A minibinder for U2 small nuclear ribonucleoprotein A'

A tyrosine sits among the strands of this site on U2 small nuclear ribonucleoprotein A' from Mycosarcoma maydis. The site also takes in several loops and a helical region rich in glutamate.

Target sequence: MKLTPELLSRSSSSINTLRDRELDLRGLKIPAIENLGVTRDQNDAIDLTDNDIRYLGNFPLLQQLKTLQLANNLISRIDPRIGHSLPALHSLNLTNNCISDLSELVHLSKCRRLEYLCLMGTPASREAQYREFVIWKLPQVRVLDYQRIKDKERARAKDLMETEDGRPTALAANILKKLGASAMDVDVDVMVGKQKTFEPGRLNGSSRRLLTAEERKAIEDAIESSESLEEIRKLEEQLKMGHTFV

The starting binder has 72 residues and meets the target with two helices: MNLEELEELYRELRRELREKKKEYRRLRREGGEEVAEELREVEEIMQSLFRQIWLAHSRIFQAEEEIAARNQ

Folding the sequences together gives this model.
């Protein structure tokens, strides 16, 4: 259902228990953010959970908006100008979205009041160096994925991402090279560092092995710690098959 | 809600999610059309719990920061 001025006029806006004015737009199969100017910048929070949004952008100037819930959408791209549109944004939930490139997260550095961020269940959150890159590039963030960022983590991130001169390391520079070139490369195997120089080597089921007791327990522990139903579904399928793909 | 109330709500939501994850796993093992409706109901409850947990935890962080700012 398109996010039309009519839909927005019918949508619930109420004071929640934390004294925030919250606009409820959950579960409406909204494909794109649009027309939020008709809300006249009166909401402290907008809940867009369980929609079909692919692009985090197309906001008017919303000076009052502090909390944005976008869990269970299809977001893969972030507007480079988002910080201009959402200058007061403090809490952002992107759980179970489709951001795969760590470089897309650079655009959030412009949200200078963004302190509470969740990216669990995104492909980006499974990349090597994910937490270190986010800590380094988004210094305003104080809680990432339900965990307060510690001073030791910031020191480690700086050591990995900056040279003594304050320039990006080769690691950081490689991640940053994707900025601006974005989005056309959706090959998950490239993103996980799995590179095949020949094409005929990819056959379904050709590389299966049985799970060990340790691997089975690791999957069960991942289910217990997961914050995404979609992740839990995938992990249960692995347990049911009794093997993993290589 | 004050910090103590938020923390109690968060703990209860986490307890409920743990119970629903166990129920989800049991239903997935049983399988079949006989449990399909119950499985969908559990999934809907789990989705609601994930949203509520995120909100409660964000508010706990904000409440803690407000208290720390006053005590400086």
């Amino acid at each position: 259902m398109k996010l039309t001025p009519e839909l927005l006029s019918r949508s619930s806006s109420s004071i929640n228990t934390l004294r925030d004015r919250e606009l409820d737009l959950r579960g409406l199969k909204i494909p794109a953010i649009e027309n939020l100017g008709v809300t006249r910048d009166q909401n402290d929070a907008i809940d867009l959970t369980d929609n079909d949004i692919r692009y985090l952008g197309n906001f008017p100037l919303l000076q009052q908006l502090k909390t944005l819930q976008l869990a269970n959408n299809l977001i893969s791209r972030i507007d480079p100008r988002i910080g201009h549109s959402l200058p007061a944004l403090h809490s952002l939930n992107l759980t179970n979205n489709c951001i795969s490139d760590l470089s897309e997260l650079v655009h959030l550095s412009k949200c200078r009041r963004l302190e509470y961020l969740c990216l669990m269940g995104t492909p980006a959150s499974r990349e090597a160096q994910y937490r270190e890159f986010v800590i380094w590039k988004l210094p305003q963030v104080r809680v990432l994925d339900y965990q307060r960022i510690k001073d030791k983590e910031r020191a480690r991130a700086k050591d990995l991402m900056e040279t003594e001169d304050g320039r990006p390391t080769a690691l950081a520079a490689n991640i940053l090279k994707k900025l601006g070139a974005s989005a056309m490369d959706v090959d998950v195997d490239v993103m996980v560092g799995k590179q095949k120089t020949f094409e005929p080597g990819r056959l379904n089921g050709s590389s299966r092995r049985l799970l060990t007791a340790e691997e089975r327990k690791a999957i069960e522990d991942a289910i217990e710690s997961s914050e995404s139903l979609e992740e839990i579904r995938k992990l249960e399928e692995q347990l049911k098959m009794g093997h993993t793909f290589v | 809600m004050n910090l103590e109330e938020l923390e109690e709500l968060y703990r209860e939501l986490r307890r409920e999610l743990r119970e629903k994850k166990k129920e989800y796993r049991r239903l997935r093992r049983e399988g079949g059309e006989e449990v399909a409706e119950e499985l969908r109901e559990v999934e809907e409850i789990m989705q609601s719990l994930f949203r509520q947990i995120w909100l409660a935890h964000s508010r706990i962080f904000q409440a803690e920061e407000e208290i720390a700012a006053r005590n400086q």

None of these binders has been made or tested, so structures and outcomes alike are computed. Each design applies substitutions to the running best, initially the starting binder.

1. After F to V at position 50 and H to F at position 57, how well does the binder bind? Result: Far less well, by prediction. On the binder's second helix, F50 lies against target E227, S228 and L229, while H57 hydrogen-bonds to target Y116. Valine offers less surface and phenylalanine cannot make that bond, but no reliable bound structure emerges, and neither substitution can be blamed alone.

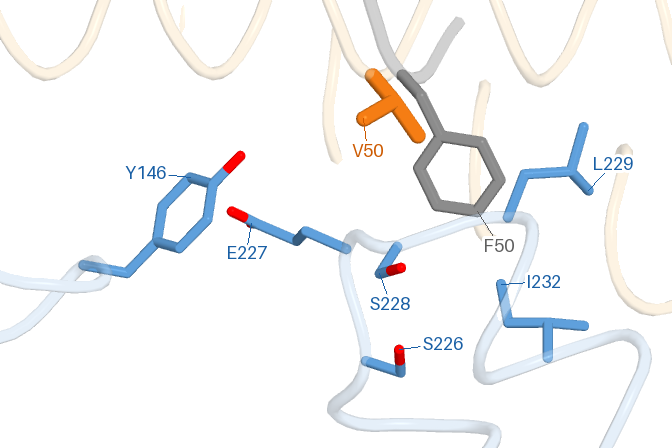
F to V at position 50, old side chain gray and new orange, with target E227, S228 and L229 among the residues in blue. Here and below, any dashes link polar atoms that lie close in one sampled model; the text goes by what most predictions agree on, which may be fewer bonds.

2. Which way does affinity move with W to A at position 54? Result: Downward, in the model. Binder W54 spreads across the target's strands, including Q69, N93 and Y116, whereas alanine touches only target Y146. Losing that broad cover probably explains the decline.

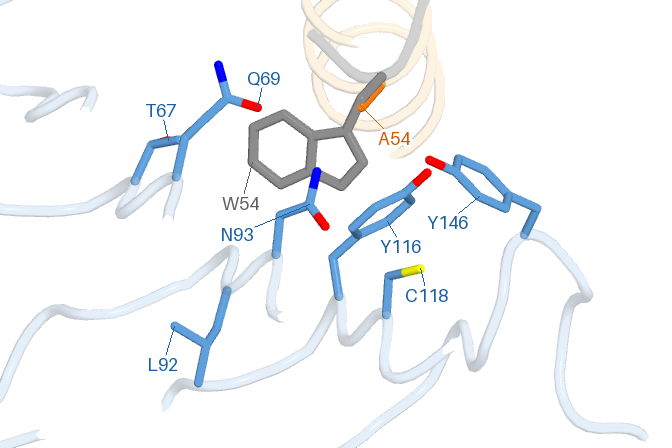
W to A at position 54, with target Q69, Y116 and Y146.

3. With Q to N at position 47, would the binder hold on more firmly? Result: No, the predicted hold is about the same. The shorter amide gives up a hydrogen bond to target N72 but still rests against target L229, suggesting the bond is dispensable. The starting binder remains the running best.

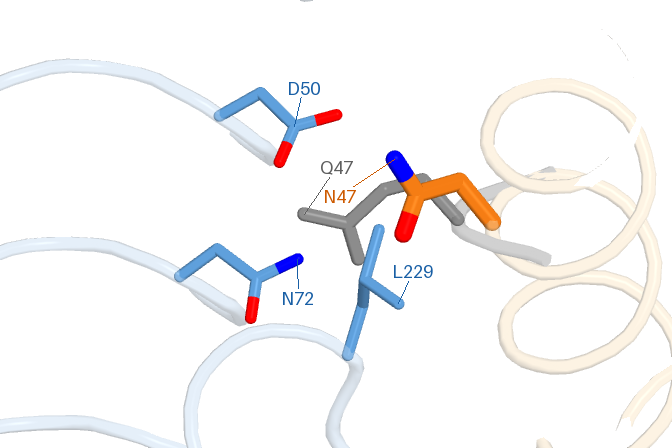
Q to N at position 47, with target N72 and L229.

4. Is W to F at position 54 favorable or unfavorable for binding? Result: Slightly favorable, as computed, and it is carried forward. Phenylalanine loses target T67 but keeps tryptophan's other partners, and binder R51 gains a salt bridge to target E22. Unlike alanine, the smaller ring seems sufficient to cover this surface.

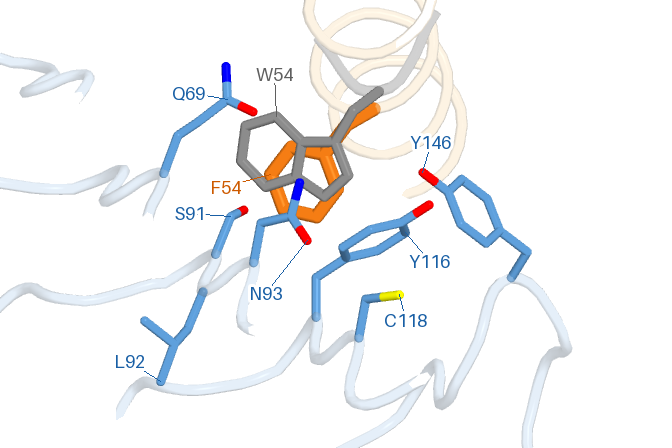
W to F at position 54, with target Q69, N93 and Y116.

5. How well does the binder bind after E to K at position 12 and Q to N at position 47? Result: Slightly better, by prediction, so both join the running best. Binder position 12 has no lasting target contact either way, and N47 only grazes target D50, N72 and L229. These contacts do not explain the gain.

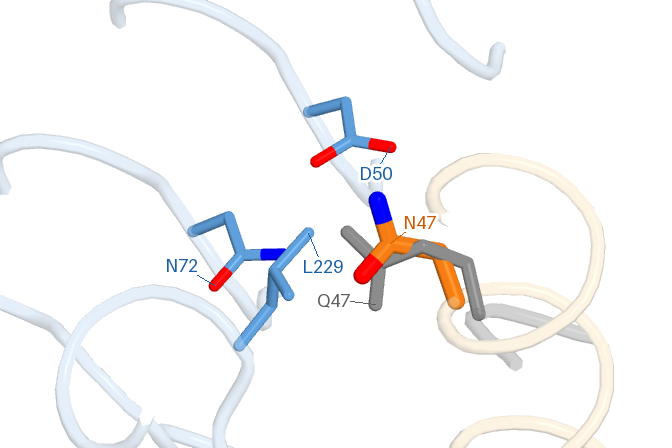
Q to N at position 47, with target D50, N72 and L229.

6. Where does affinity go with R to K at position 25? Result: It is predicted to stay put. On the binder's first helix, R25 forms salt bridges with target E220 and E236. Lysine keeps the E220 bridge and still leans on E236, which may be enough for this acidic patch.

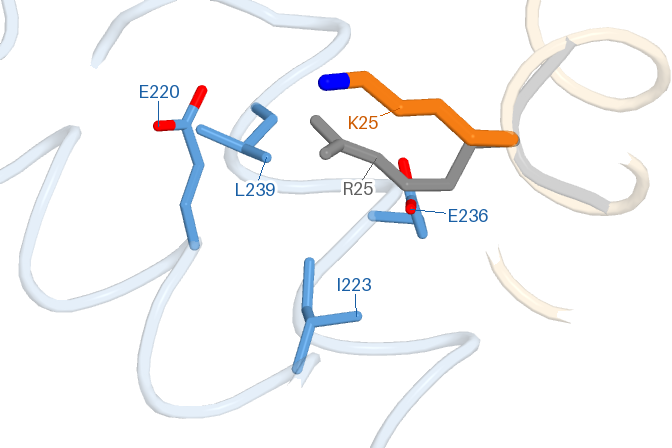
R to K at position 25, with target E220 and E236.

7. Would R to V at position 28 and N to Q at position 47 give a firmer hold? Result: No, the modelled hold is much as before. Valine forfeits a salt bridge to target E237 but removes a positive charge near target R233 and K240. Glutamine hydrogen-bonds to target D50 and N72, yet the pair brings no net benefit.

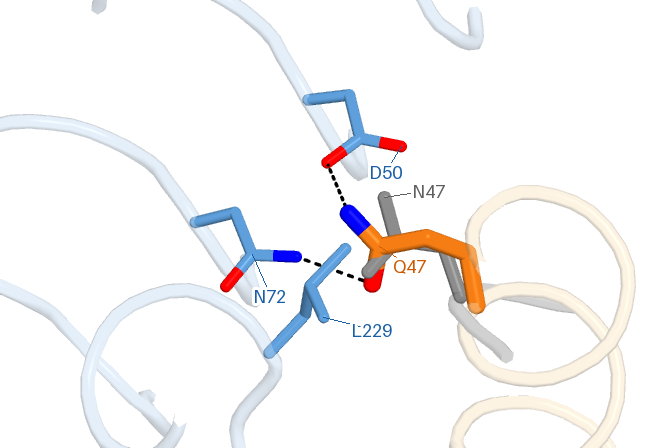
N to Q at position 47, with target D50 and N72.

8. Are E to Q at position 30 and Q to E at position 62 favorable for binding? Result: Unfavorable, in the model. Binder position 30 stays off the interface. Binder E62 adds a hydrogen bond to target H90, but R51 loses its salt bridge to target D47 and F54 its contact with target C118. Those losses may outweigh the new bond.

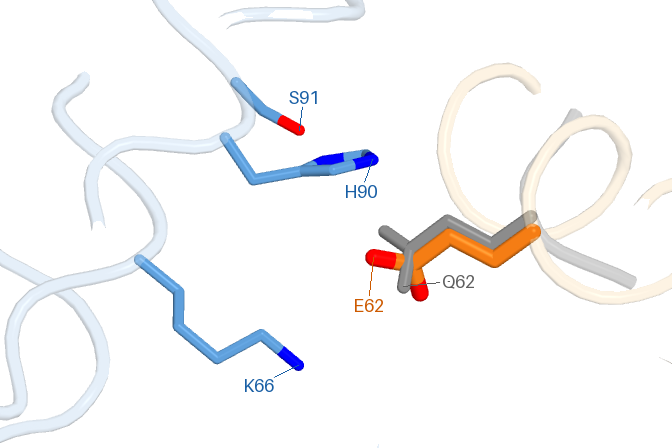
Q to E at position 62, with target K66 and H90.

9. After R to K at position 18 and R to V at position 28, how well does the binder bind? Result: About as well, by prediction. Either residue at position 18 merely brushes target E224. At position 28, valine again removes both an attraction and a likely repulsion, which may cancel.

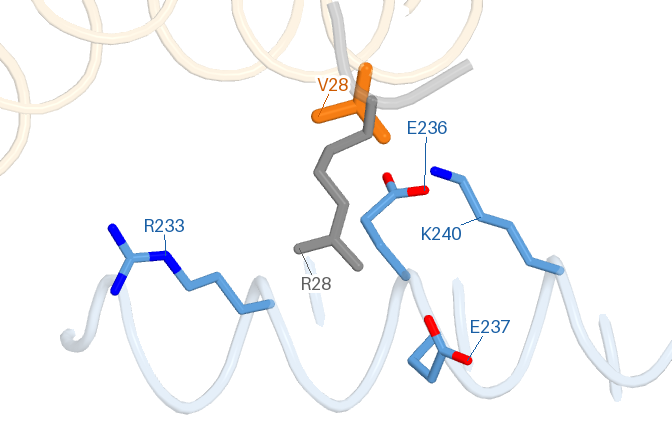
R to V at position 28, with target R233, E237 and K240.

10. Which way does affinity move with R to N at position 14 and K to R at position 21? Result: Downward, as computed. Binder R21 retains lysine's hydrogen bonds to the target backbone and adds a salt bridge to target E224. Binder N14, however, loses the bridge to target E227, a plausible cause that this pair cannot isolate.

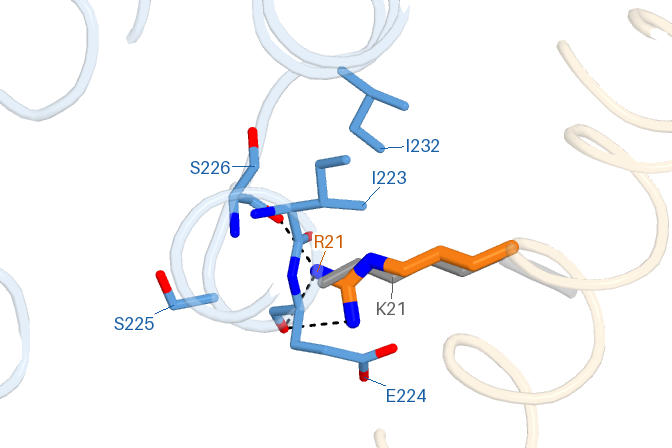
K to R at position 21, with target I223, E224 and S226.

11. Would the binder grip more firmly with R to D at position 28 and R to Q at position 51? Result: No, the predicted grip is similar. Binder D28 has no stable partner, while Q51 trades a salt bridge with target D47 for hydrogen bonds to target Q69 and N93. The binder shifts, and its K21 releases the target backbone as its E7 pairs with target R233, perhaps in compensation.

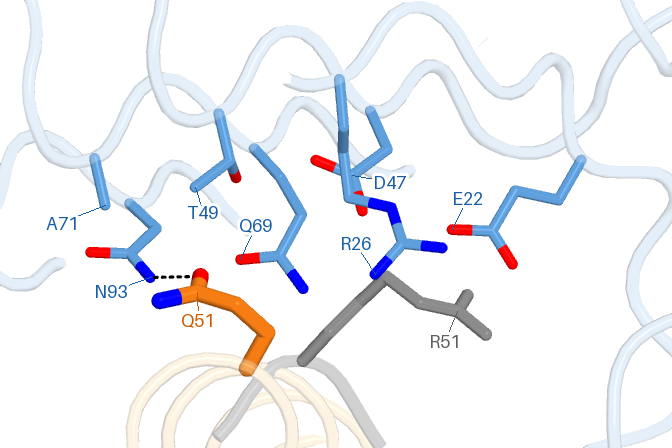
R to Q at position 51, with target D47, Q69 and N93.

12. Do K to Y at position 21 and L to Y at position 55 favor binding? Result: No, they are predicted to be unfavorable. Binder Y21 hydrogen-bonds to target E236 but abandons the backbone of target I223, E224 and S226. Binder Y55 gains a bond to target D20, while Y24 and R25 lose some packing. The bulkier rings may unsettle the binder's first helix.

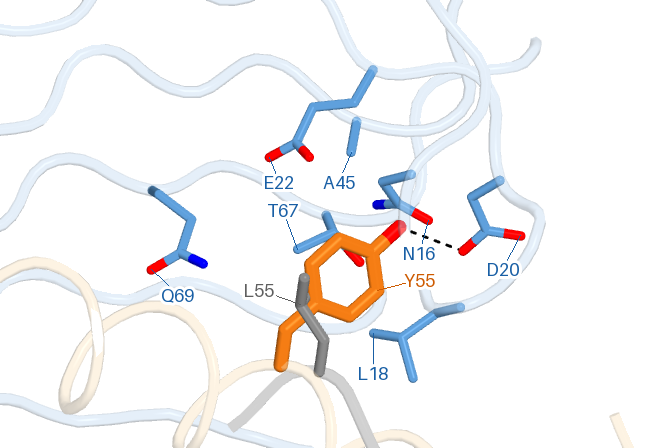
L to Y at position 55, with target L18, D20 and T67.

13. How well does the binder bind after E to R at position 8 and I to V at position 60? Result: Better, in the model, and both are carried forward. Neither position contacts the target consistently, before or after, so the interface offers no explanation and the credit cannot be divided.

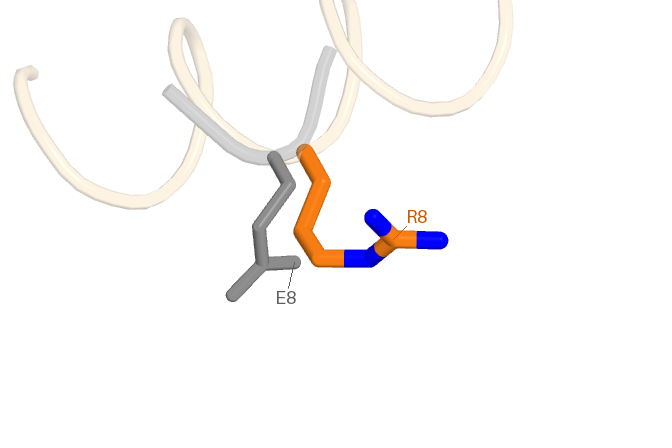
E to R at position 8, with no target residue near enough to draw.

14. Where does affinity go with R to K at position 18 and E to Q at position 30? Result: Essentially nowhere, by prediction. Binder K18 settles closer against target E224, Q30 remains off the interface, and R25 loses touch with target I223. These look like minor rearrangements.

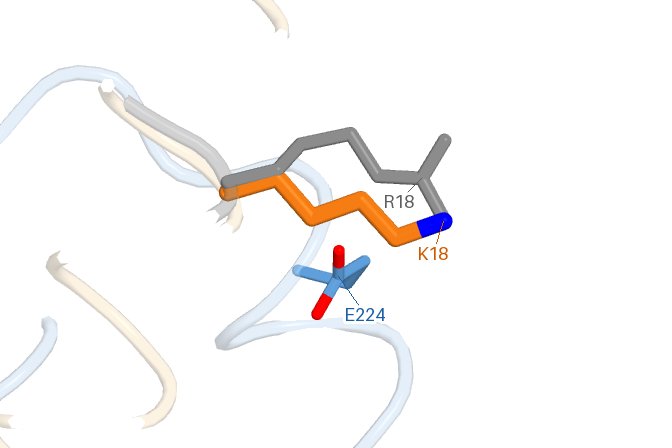
R to K at position 18, with target E224.

15. Would R to K at position 18 alone tighten the hold? Result: No, the computed hold is about the same. Both side chains are positive and only skim target E224, which suggests a peripheral position.

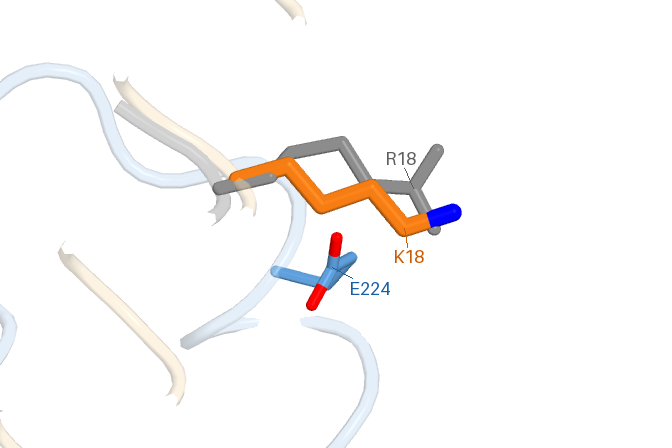
R to K at position 18, beside target E224.

16. Are F to R at position 50 and R to K at position 59 favorable or unfavorable? Result: Strongly unfavorable for predicted binding. Binder K59 stays against target L18 and pairs with target D20. Binder R50, however, leaves the patch at target E227, S228 and L229, and binder R14 and K21 lose polar contacts nearby. Although this patch includes a glutamate, it seems to suit a flat hydrophobic ring more than a charge.

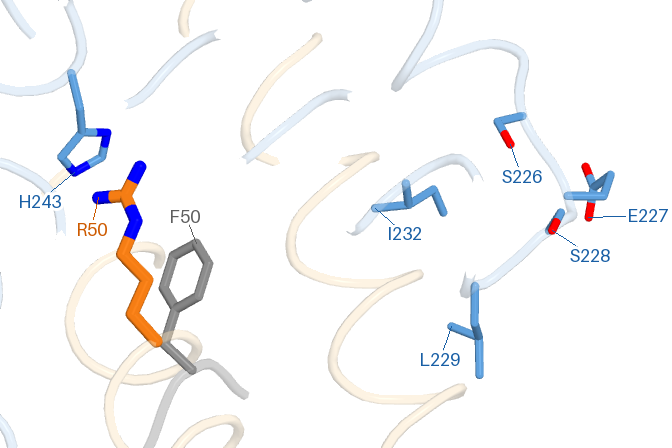
F to R at position 50, with target E227, L229 and H243.

17. After Q to M at position 62, how well does the binder bind? Result: About as well, in the model. Methionine lies against target H90 as glutamine does, so that contact appears not to need an amide. Binder S58 loses its hydrogen bond to target S91 at no evident net cost.

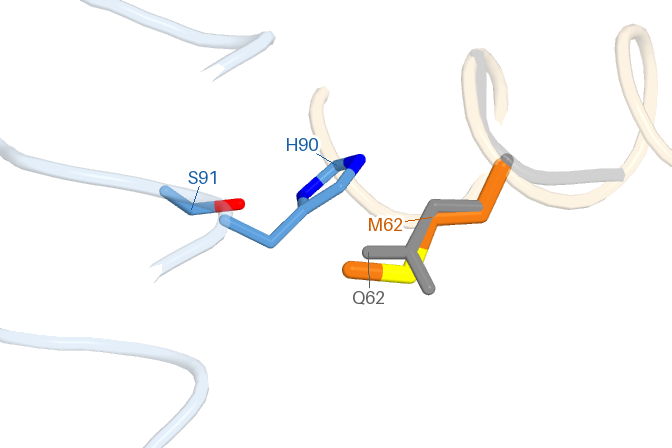
Q to M at position 62, with target H90 and S91.

18. Which way does affinity move with R to K at position 14? Result: Downward, by prediction. The charge is unchanged, yet the salt bridge to target E227 disappears, as do the bonds from binder K21 to the target backbone. Since asparagine also loses this bridge, arginine's reach and forked tip probably matter.

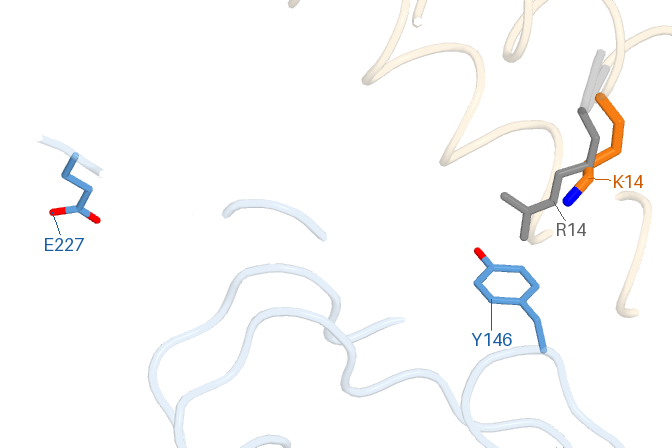
R to K at position 14, with target Y146 and E227.

19. Would E to Q at position 7 and A to V at position 56 give a firmer hold? Result: Yes, the predicted hold is firmer, and both are kept. Binder Q7 has no lasting target contact, while V56 just reaches target L18. A little hydrophobic contact may help, but so light a touch hardly explains the gain.

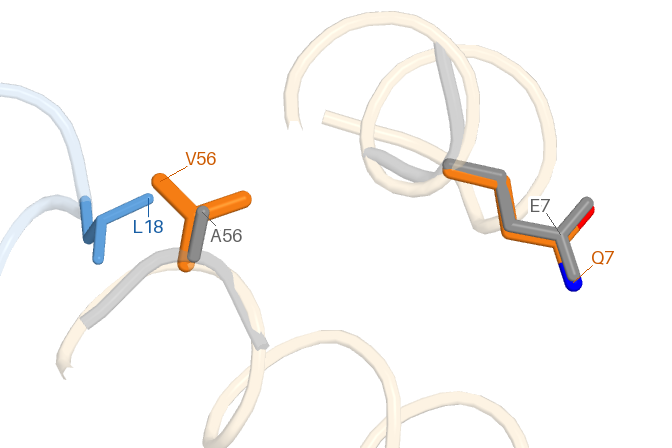
A to V at position 56 and E to Q at position 7, with target L18.

Design 19 is the overall best, predicted to be far better than the start. It carries Q7, R8, K12, N47, F54, V56 and V60: MNLEELQRLYRKLRRELREKKKEYRRLRREGGEEVAEELREVEEIMNSLFRQIFLVHSRVFQAEEEIAARNQ

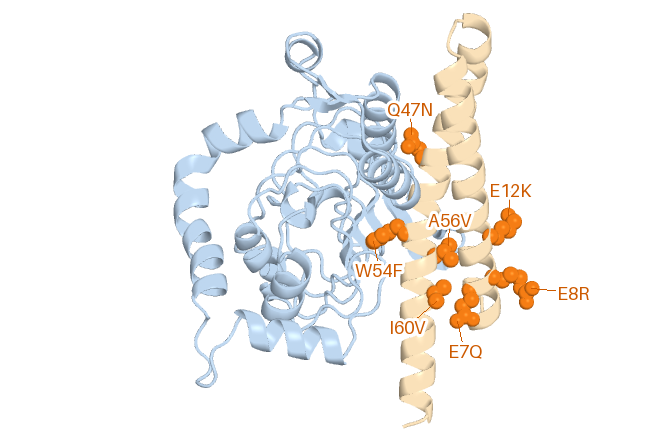
The final complex, target pale blue and binder pale orange, with side chains that differ from the start as orange spheres.

What does this target want from a binder? The predictions favor aromatic rings on the second helix: F54 over the strands around target Y116, and F50 against target L229, although F50 is only ever replaced alongside another substitution. On the first helix they favor arginine at position 14 for target E227, and appear to favor positive side chains at 21 and 25 for the target's backbone and glutamates. The best design also keeps binder H57 and F61 against target Y116, and E64 and E65 paired with target arginines, though their separate contributions are untested.

Binder positions 18, 28 and 47 look tolerant, and some gains come from positions with little or no target contact. The predictions argue against alanine at 54, lysine at 14, and the pairs that remove F50, put glutamate at 62 or place tyrosines at 21 and 55. They give no reason to trade established packing and salt bridges for an extra hydrogen bond.